Interviewer: The target is a kinase from Actinomycetes, with this sequence: MTIEIPPSFAELLSNRHADPLLTREFPRHGTSGTEWLEALPRLLTKALNRWELTVDDADPGYIRTGNTAVVIDVLKGKKPAVLKLSWPFMEGAFEHLALREWDGVGAVRLEAAEPRDYALLLERLDHRRSLAGESILDACEVIGTLINTLDRPASPKFQTIAGRSKRWEDEFAGEHPRVPRRLLTQAGSHLKDLVADLKDETVDGTRLIHTDLHDTNVLTPLEPGRGNWLAIDPQAVAGEPAFAVAPMVWNRAEETAHSYNARNHVRMRADIISDVAGLDEERVRVWTFVRLVQNAVWAANENDEDGLTRYIFLAKMFAQ

The starting minibinder is: SETEEEREELWQEVIDYVKKHDIDVNEDQLREIFDKYFEDIKKVKENFDEVIHQLFALSIIKYE

Modelled complex:
């Protein structure tokens, strides 16, 4: 079975090295982006056979790519679905677990999963209608509502923000000549304080968090009775809901760039979401800063010049 | 030879973690995955708090 991979997606993955926490043999799928692309025809055939699927090529957009995955319209018999095949990385290992916990409430329904292949069979949503098409105010209100809808206790199987924070502290302490040292120092200090509250249980750090809840990850359902907006593509973790807000701050870069006052604009997004979700605005602001600095470090390591510039710009708007 | 001792010591760390955090897992299934990937887990054990959760993710029954 062959599908046409966009050259831009192939180039993006050619820069991806195997995740060092997912060694070549554990869980058998720690691979570079190039190695994963070479395996894609076999992974696709395996999933199609396992779940008795056919590719549904009626829509010219039946194959879609993101940063880490290929999404393919499929049929199980006559039932429409979506096959998602993801490049393996640590934070991506828990998507099926989170979707299972939400069980289609506020999020896309998981029909089947093969976790060892990072392969998911999902409910088909309208991929052309996301919150990106809504006004920023309406989108932020929907995001805040979804944070509440998705909020629940995380099972102990999920990684925790506190457990991940050790690696994040080391990253902020490291050498990053392209990220201002002052931002790295502040992010490390804030992270330590935020995590201390999670560890001493002053703040409940056991909630299931989507972590990537921005407007293009919220789509309109196709089936009636599914609500108006469903989340997709979680990189789930156990933590506090205030952690969830940052993705909506870093999205819509053009709208931010064209705003009259960018600082007031992006802080307004965070405030609206905080108000709707009932979150502590100060904790939201500090988590948003920490995550933006983390993204700046990631962008520098990936040679993403536009991302690096953008994340530093945004981080300064949330800095003291 | 020393590998058998290292294996059981690391396995005890896994089980202690499961008990400490009250994680509901099938221990036989977990042991099978651990045995299969022992050398890989050993290579990344300095990040144990993150890596061990992948074992739990792999233990989920597949949906059909």
């Amino acid at each position: 079975m062959t599908i046409e991979i966009p050259p831009s997606f192939a180039e993006l993955l050619s820069n991806r090295h195997a995740d060092p926490l997912l060694t070549r043999e554990f869980p058998r799928h720690g691979t570079s982006g190039t190695e994963w692309l070479e395996a894609l025809p076999r992974l696709l055939t395996k999933a199609l056979n396992r779940w008795e699927l056919t590719v549904d090529d009626a829509d010219p957009g039946y194959i879609r790519t993101g940063n880490t995955a290929v999404v393919i319209d499929v049929l199980k018999g006559k039932k429409p679905a979506v096959l998602k095949l993801s490049w393996p990385f640590m934070e991506g290992a828990f998507e099926h677990l989170a979707l299972r916990e939400w069980d289609g409430v506020g999020a896309v329904r998981l029909e089947a999963a093969e976790p060892r292949d990072y392969a998911l069979l999902l409910e088909r949503l309208d991929h052309r209608r996301s919150l990106a098409g809504e006004s920023i105010l309406d989108a932020c209100e929907v995001i805040g509502t979804l944070i509440n809808t998705l909020d629940r206790p995380a099972s102990p199987k999920f990684q925790t923000i506190a457990g991940r924070s050790k690696r994040w502290e080391d990253e902020f302490a490291g050498e990053h000549p392209r990220v201002p040292r002052r931002l790295l120092t502040q992010a490390g200090s804030h992270l330590k304080d935020l995590v201390a509250d999670l560890k001493d249980e002053t703040v409940d750090g056991t909630r299931l968090i989507h972590t990537d809840l921005h407007d293009t990850n919220v789509l309109t359902p196709l089936e009636p009775g599914r609500g108006n907006w469903l989340a997709i593509d979680p990189q789930a973790v156990a933590g506090e809901p205030a952690f969830a807000v940052a993705p909506m701050v870093w999205n819509r870069a053009e709208e931010t760039a064209h705003s009259y006052n960018a600082r007031n604009h992006v802080r307004m997004r965070a405030d609206i979401i905080s108000d709707v979700a009932g979150l502590d605005e100060e904790r939201v602001r500090v988590w948003t800063f920490v995550r933006l600095v983390q993204n700046a470090v990631w962008a520098a390591n990936e040679n993403d010049e536009d991302g690096l510039t953008r994340y530093i710009f945004l981080a300064k708007m949330f800095a003291q | 030879s020393e590998t058998e001792e290292e294996r059981e010591e690391l396995w005890q760390e896994v089980i202690d973690y499961v008990k400490k955090h009250d994680i509901d897992v099938n221990e036989d299934q977990l042991r099978e995955i651990f045995d299969k990937y022992f050398e890989d887990i050993k290579k990344v054990k300095e990040n144990f708090d993150e890596v061990i959760h992948q074992l739990f993710a792999l233990s989920i029954i597949k949906y059909e």

Designer: All structures and binding effects discussed here are computed predictions, not measurements.

Interviewer: The first step is Q54K, in the binder's fourth helix. What happens?

Designer: The variant is expected to be a weaker binder. Q54 rests against target F26 and M90, and with lysine there is no reliable placement of the binder. A charge may be unwelcome beside those nonpolar side chains. The start remains the working design.

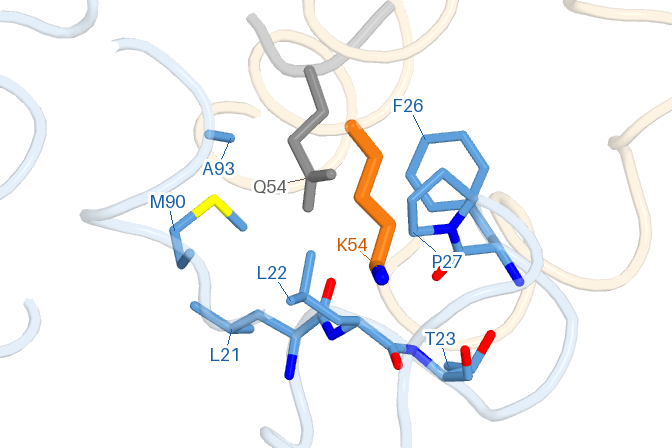
Q54K on the earlier pose, with the old side chain gray, the new one orange and target residues, including F26 and M90, blue. Throughout, dashed lines are the polar contacts of just the one model drawn; the text counts only contacts that most of the models share.

Interviewer: What about I41M, in the third helix?

Designer: The calculation disfavors it. I41 touches target F26, while methionine leaves the binding arrangement uncertain. A flexible chain may support that ring less well than branched isoleucine does.

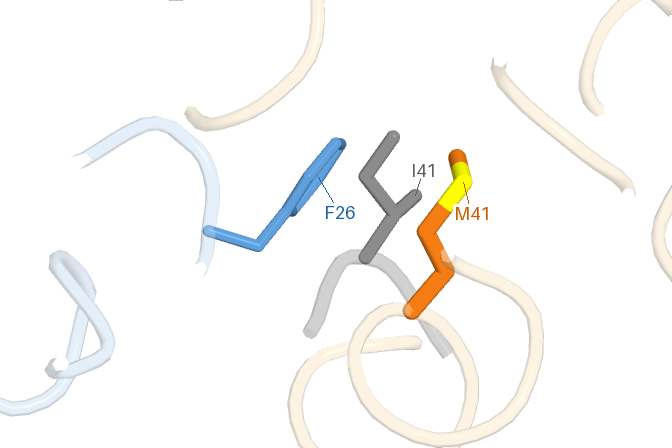
I41M beside target F26.

Interviewer: And Y37L, in the second helix?

Designer: It is predicted to be damaging. Y37 lies along the target loop from E25 to R28. The leucine variant has no dependable pose, but it plausibly loses the ring's broad contact without offering a polar interaction in exchange.

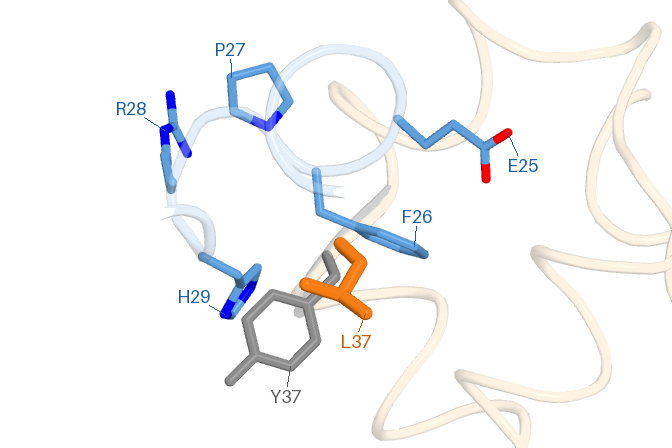
Y37L with target residues E25 through H29.

Interviewer: How does L58D fare, in the fourth helix?

Designer: Weaker binding is expected. L58 sits against target P27 and R116. Aspartate could in principle pair with the arginine, but no trustworthy complex emerges to show that. I suspect this position needs more nonpolar bulk.

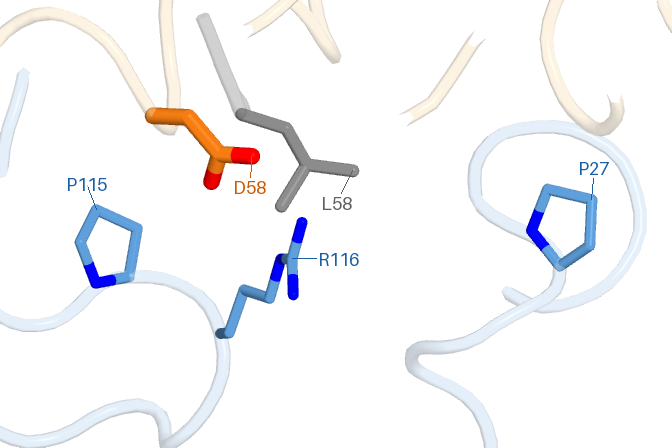
L58D near target P27, P115 and R116.

Interviewer: What does D40Q+D49Q do?

Designer: The pair is disfavored. Binder D40, in a loop, contacts target E25 and F26, while D49, in the fourth helix, only grazes target G163. Two negative charges go at once and the new contacts are uncertain, so neither swap can take the blame alone.

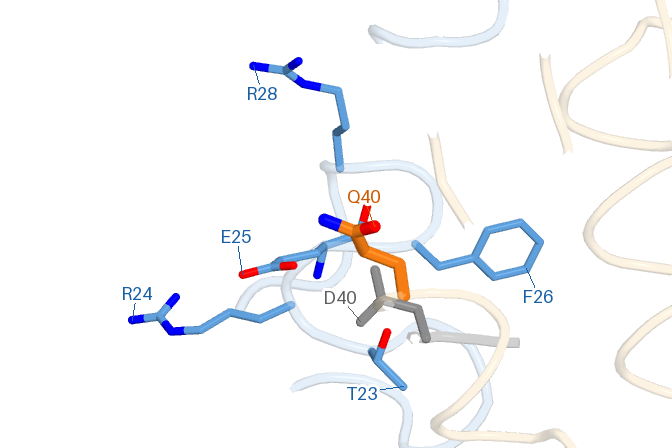
D40Q on the earlier pose, near target E25 and F26.

Interviewer: What happens with Y37M?

Designer: This is expected to be a weaker binder. Tyrosine's contacts with target E25 through R28 give way to no clear arrangement. As with leucine, a hydrophobic chain alone seems a poor substitute.

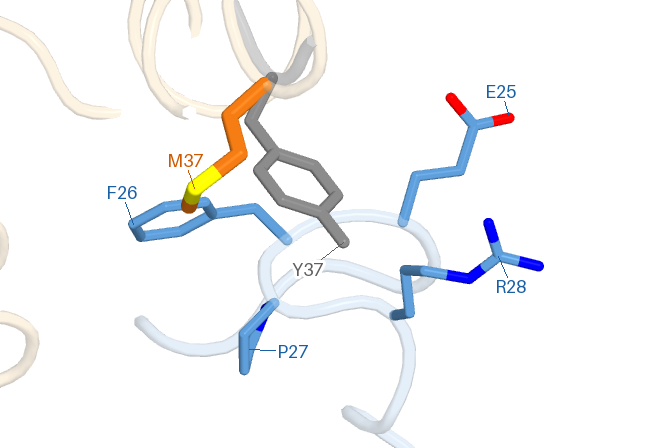
Y37M on the earlier pose, beside target E25, F26, P27 and R28.

Interviewer: And H53K, in the fourth helix?

Designer: The swap is predicted to be damaging. H53 nestles against target F94 and K157 through Q159, and hydrogen-bonds to the backbone of P156, K157 and F158. The lysine variant cannot be placed with confidence, perhaps because it lacks a compact ring that both packs and hydrogen-bonds. The working design is still the start.

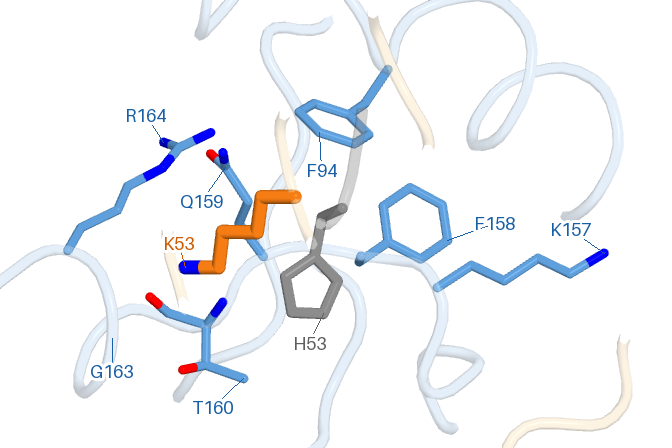
H53K on the earlier pose, with target F94, K157, F158 and Q159.

Interviewer: How about Y37D+E39P?

Designer: The calculation favors it, and it becomes the working design. Where Y37 covered target E25 through R28, D37 keeps the P27 contact and forms a salt bridge with target R116. Binder position 39 has no consistent contact before or after, though proline may stiffen its loop.

The binder also shifts. Its H21, I23 and F38 gain contacts with target P156, K157 and F26, respectively. Its D40 and I41 leave F26, and its E50 loses a backbone hydrogen bond to target Q159. The salt bridge is an appealing explanation, but the credit belongs to the two swaps together.

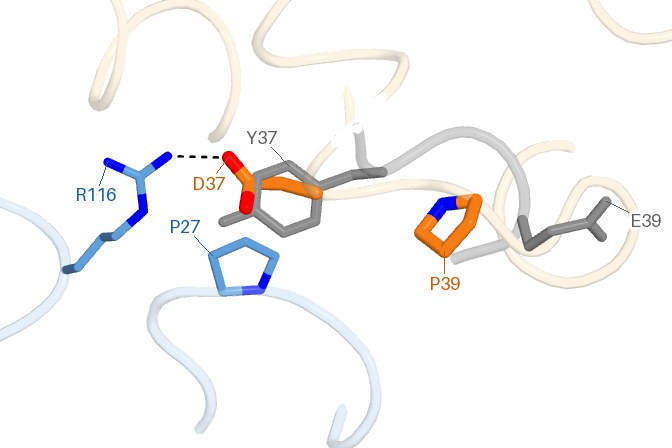
Y37D+E39P, with the old binder laid onto the new pose, near target P27 and R116.

Interviewer: From there, what does D37N+E64Y give?

Designer: A much weaker binder is expected. Asparagine removes the charge that D37 pairs with target R116, while E64, at the binder's tip, only brushes target E111. Losing the salt bridge may matter, but with two swaps and no reliable pose, the cause stays open.

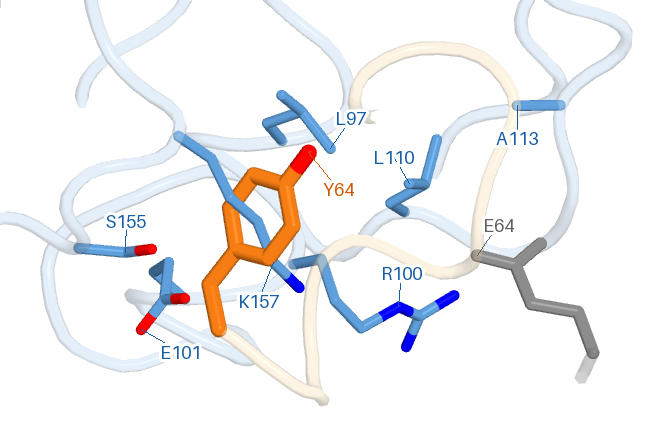
E64Y on the earlier pose, near target L97, R100 and L110.

Interviewer: And H53Y?

Designer: It is strongly disfavored. In this working design, H53 contacts target F94 and Q159 and hydrogen-bonds to the K157 backbone. Tyrosine yields no convincing complex, and may be too long to make the same bond.

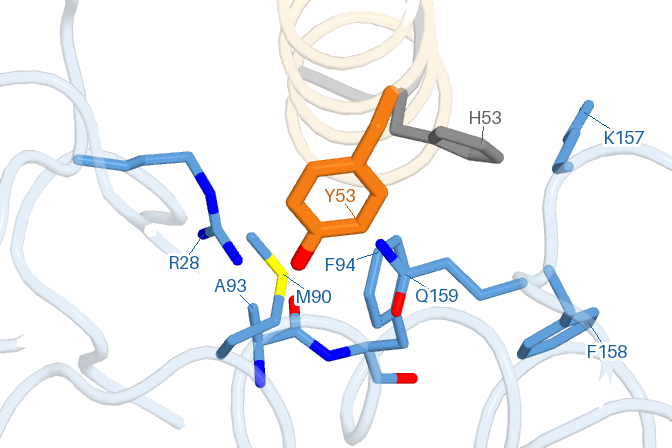
H53Y on the earlier pose, with target F94, K157 and Q159.

Interviewer: What about V51T, in the fourth helix?

Designer: It is predicted to be advantageous and is carried forward. V51 leans on target F26, whereas T51 hydrogen-bonds to target T23. Threonine keeps valine's branched shape and adds a hydroxyl, which probably suits this polar part of the loop.

The pose moves as well. Binder D37 gives up target P27 and gains a backbone-to-backbone hydrogen bond with E25, while binder F38 trades target F26 and P27 for T23 and R24.

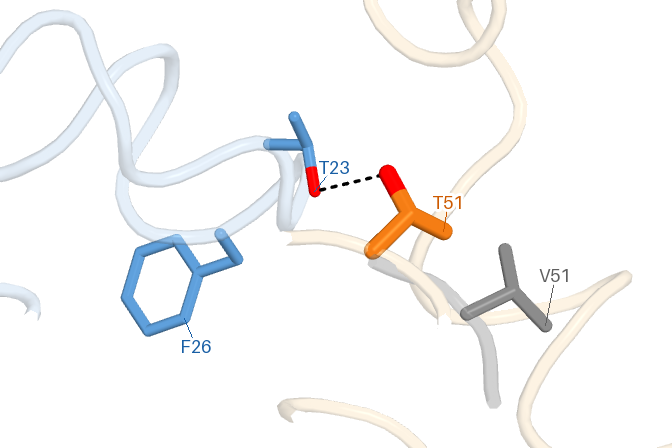
V51T beside target T23 and F26.

Interviewer: How does Q54F compare with that working design?

Designer: It is expected to bind more weakly, so glutamine stays. Q54 now touches target L22 and M90 and hydrogen-bonds to T23. Phenylalanine keeps L22 and M90 and adds target F26, H29 and A93, but cannot make that bond. Binder D37 also exchanges its backbone bond with target E25 for a bond to H29, and binder F38 leaves T23 and R24. Extra packing apparently fails to repay the lost hold on this stretch of loop.

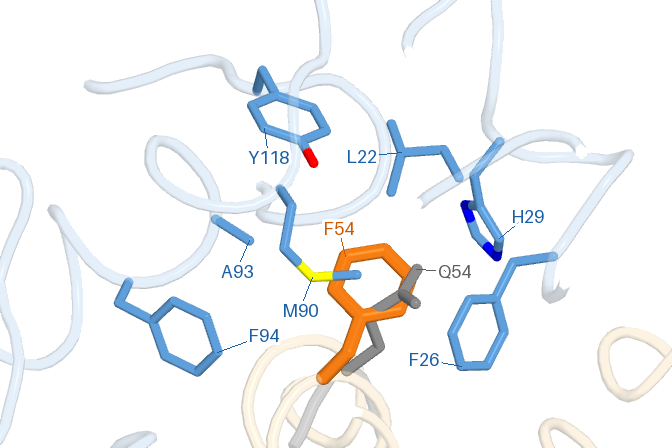
Q54F among target L22, F26, H29, M90 and A93.

Interviewer: What does H53Y do with T51 in place?

Designer: It is predicted to be very damaging here too. H53 lies against target F94, F158 and Q159 and bonds to the backbone of K157 and F158, while the tyrosine variant has no well-defined placement. The same outcome in two backgrounds suggests a poor local fit.

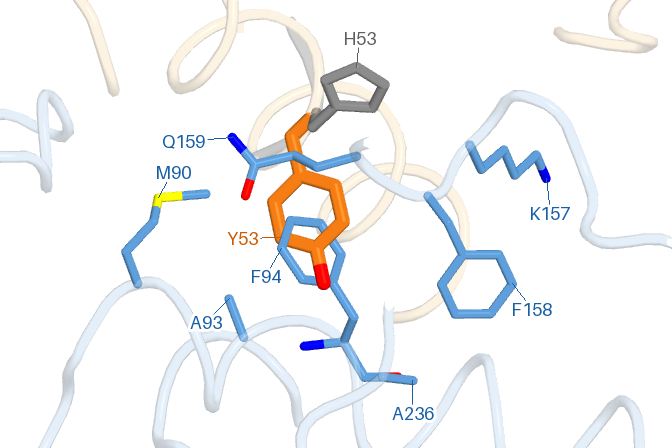
H53Y on the earlier pose, near target F94, K157 and F158.

Interviewer: And the two loop swaps F38W+Y63L?

Designer: They are predicted to be tolerated, with about the same binding, and are not kept. Binder F38 contacts target T23 and R24, whereas W38 meets R28. Binder L63 retains tyrosine's contacts with target R100 and L110 and adds A112. As the pose shifts, binder D37 loses its backbone bond with target E25 and gains a bond to H29. Gains and losses may cancel, but the individual effects are unknown.

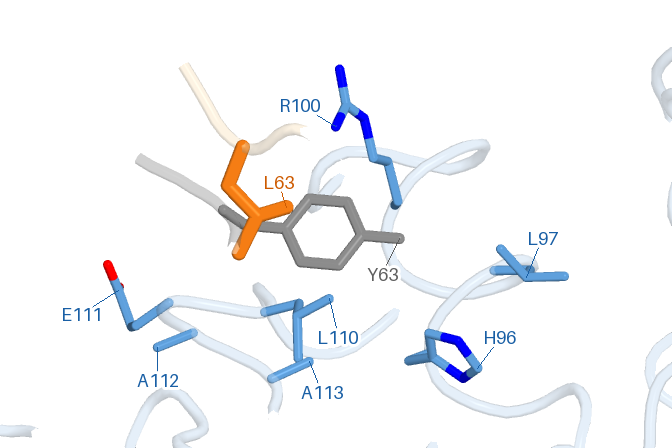
Y63L with target R100, L110 and A112.

Interviewer: What is the outcome for D49L?

Designer: The calculation strongly disfavors it. In the working design, D49 hydrogen-bonds to target Q159. Leucine's side chain cannot do so, and the variant's position on the target is unresolved. That polar contact may be important in this pose.

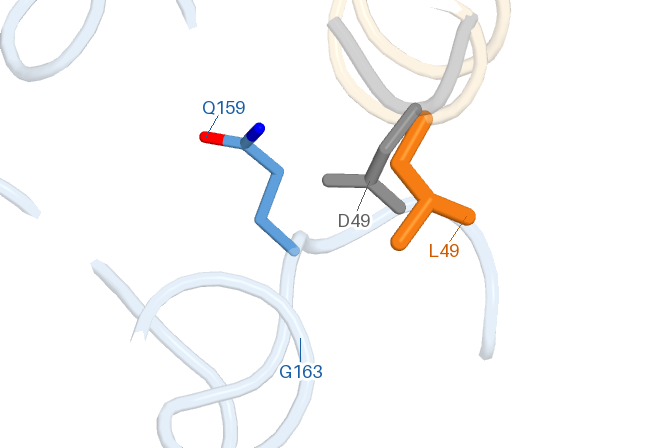
D49L on the earlier pose, beside target Q159 and G163.

Interviewer: How about L58Y?

Designer: It is expected to be a stronger binder and becomes the working design. L58 contacts target P115 and R116. Tyrosine keeps both, reaches target R24 and Y118, and hydrogen-bonds to Y118. Elsewhere, binder I33 meets R116, and binder Q54 gains bonds to the backbone of target T23 and R24. A large ring with a polar tip seems to span this site, offering reach and surface that the earlier aspartate lacks.

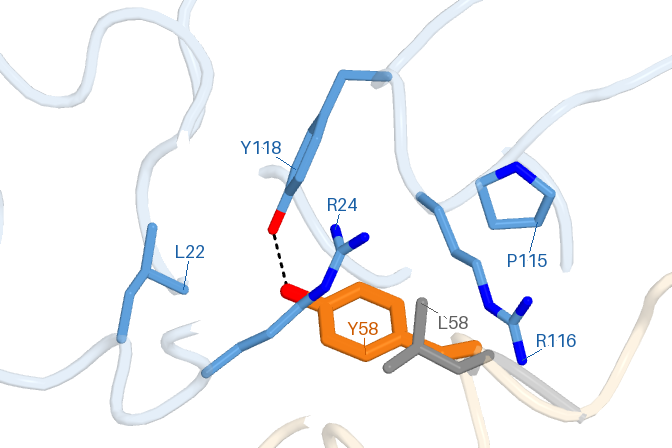
L58Y among target R24, P115, R116 and Y118.

Interviewer: What happens with D37N+H53W?

Designer: This step is predicted to be highly damaging. D37 now forms a salt bridge with target R24, alongside its backbone bond with E25. H53 contacts target F94, F158 and Q159 and bonds to the K157 backbone. No credible arrangement emerges for the variant. The lost charge, tryptophan's bulk or both could be responsible.

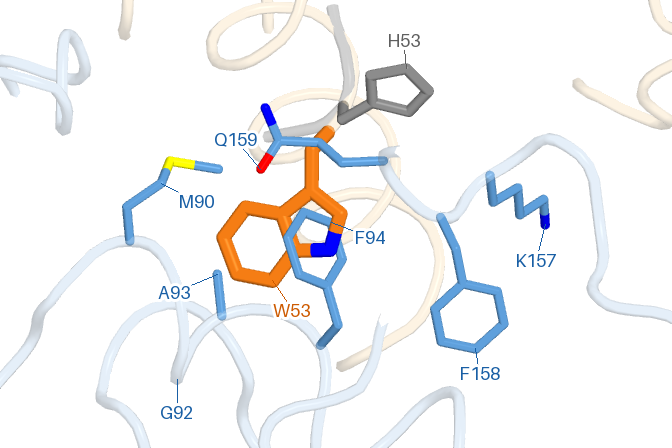
H53W on the earlier pose, with target F94, K157, F158 and Q159.

Interviewer: Which design ranks best overall?

Designer: The one carrying Y37D+E39P+V51T+L58Y. It is expected to be a much stronger binder than the start, and its interface is predicted with confidence.

Its sequence is: SETEEEREELWQEVIDYVKKHDIDVNEDQLREIFDKDFPDIKKVKENFDETIHQLFAYSIIKYE

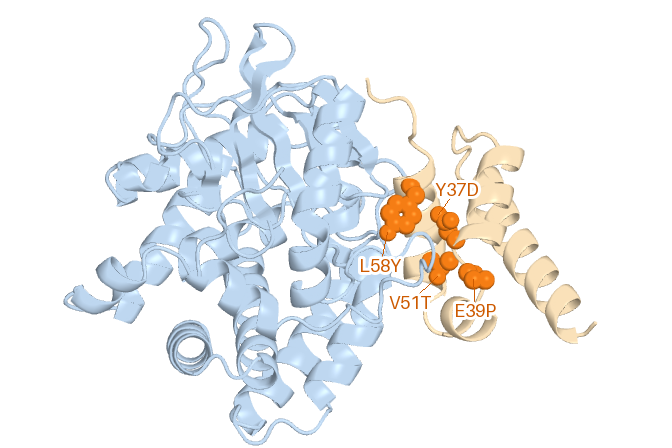
The whole final complex, with the target pale blue, the binder pale orange and side chains that differ from the start as orange spheres.

Interviewer: So what does this target want from a binder?

Designer: The predictions favor a fourth helix that combines packing with well-placed hydrogen bonds. On the binder, that means histidine at 53 against target F94 and the K157 backbone, glutamine at 54 for the target loop from L21 to R24, threonine at 51 for target T23, and tyrosine at 58 reaching target Y118.

Around that core, they favor acidic side chains, with binder D49 bonding to target Q159, E50 pairing with target R167, and D37 pairing with target R24. The evidence for D37 comes only from paired swaps, including its arrival with P39, and E50 is never varied. Binder positions 38 and 63 look more forgiving, at least when changed together to tryptophan and leucine.

The calculation argues against lysine or a larger ring at 53, lysine or phenylalanine at 54, and leucine at 49. In the starting design, it also disfavors aspartate at 58, methionine at 41, and leucine or methionine at 37. Where a side chain already makes a hydrogen bond, the predictions favor keeping it over adding hydrophobic surface.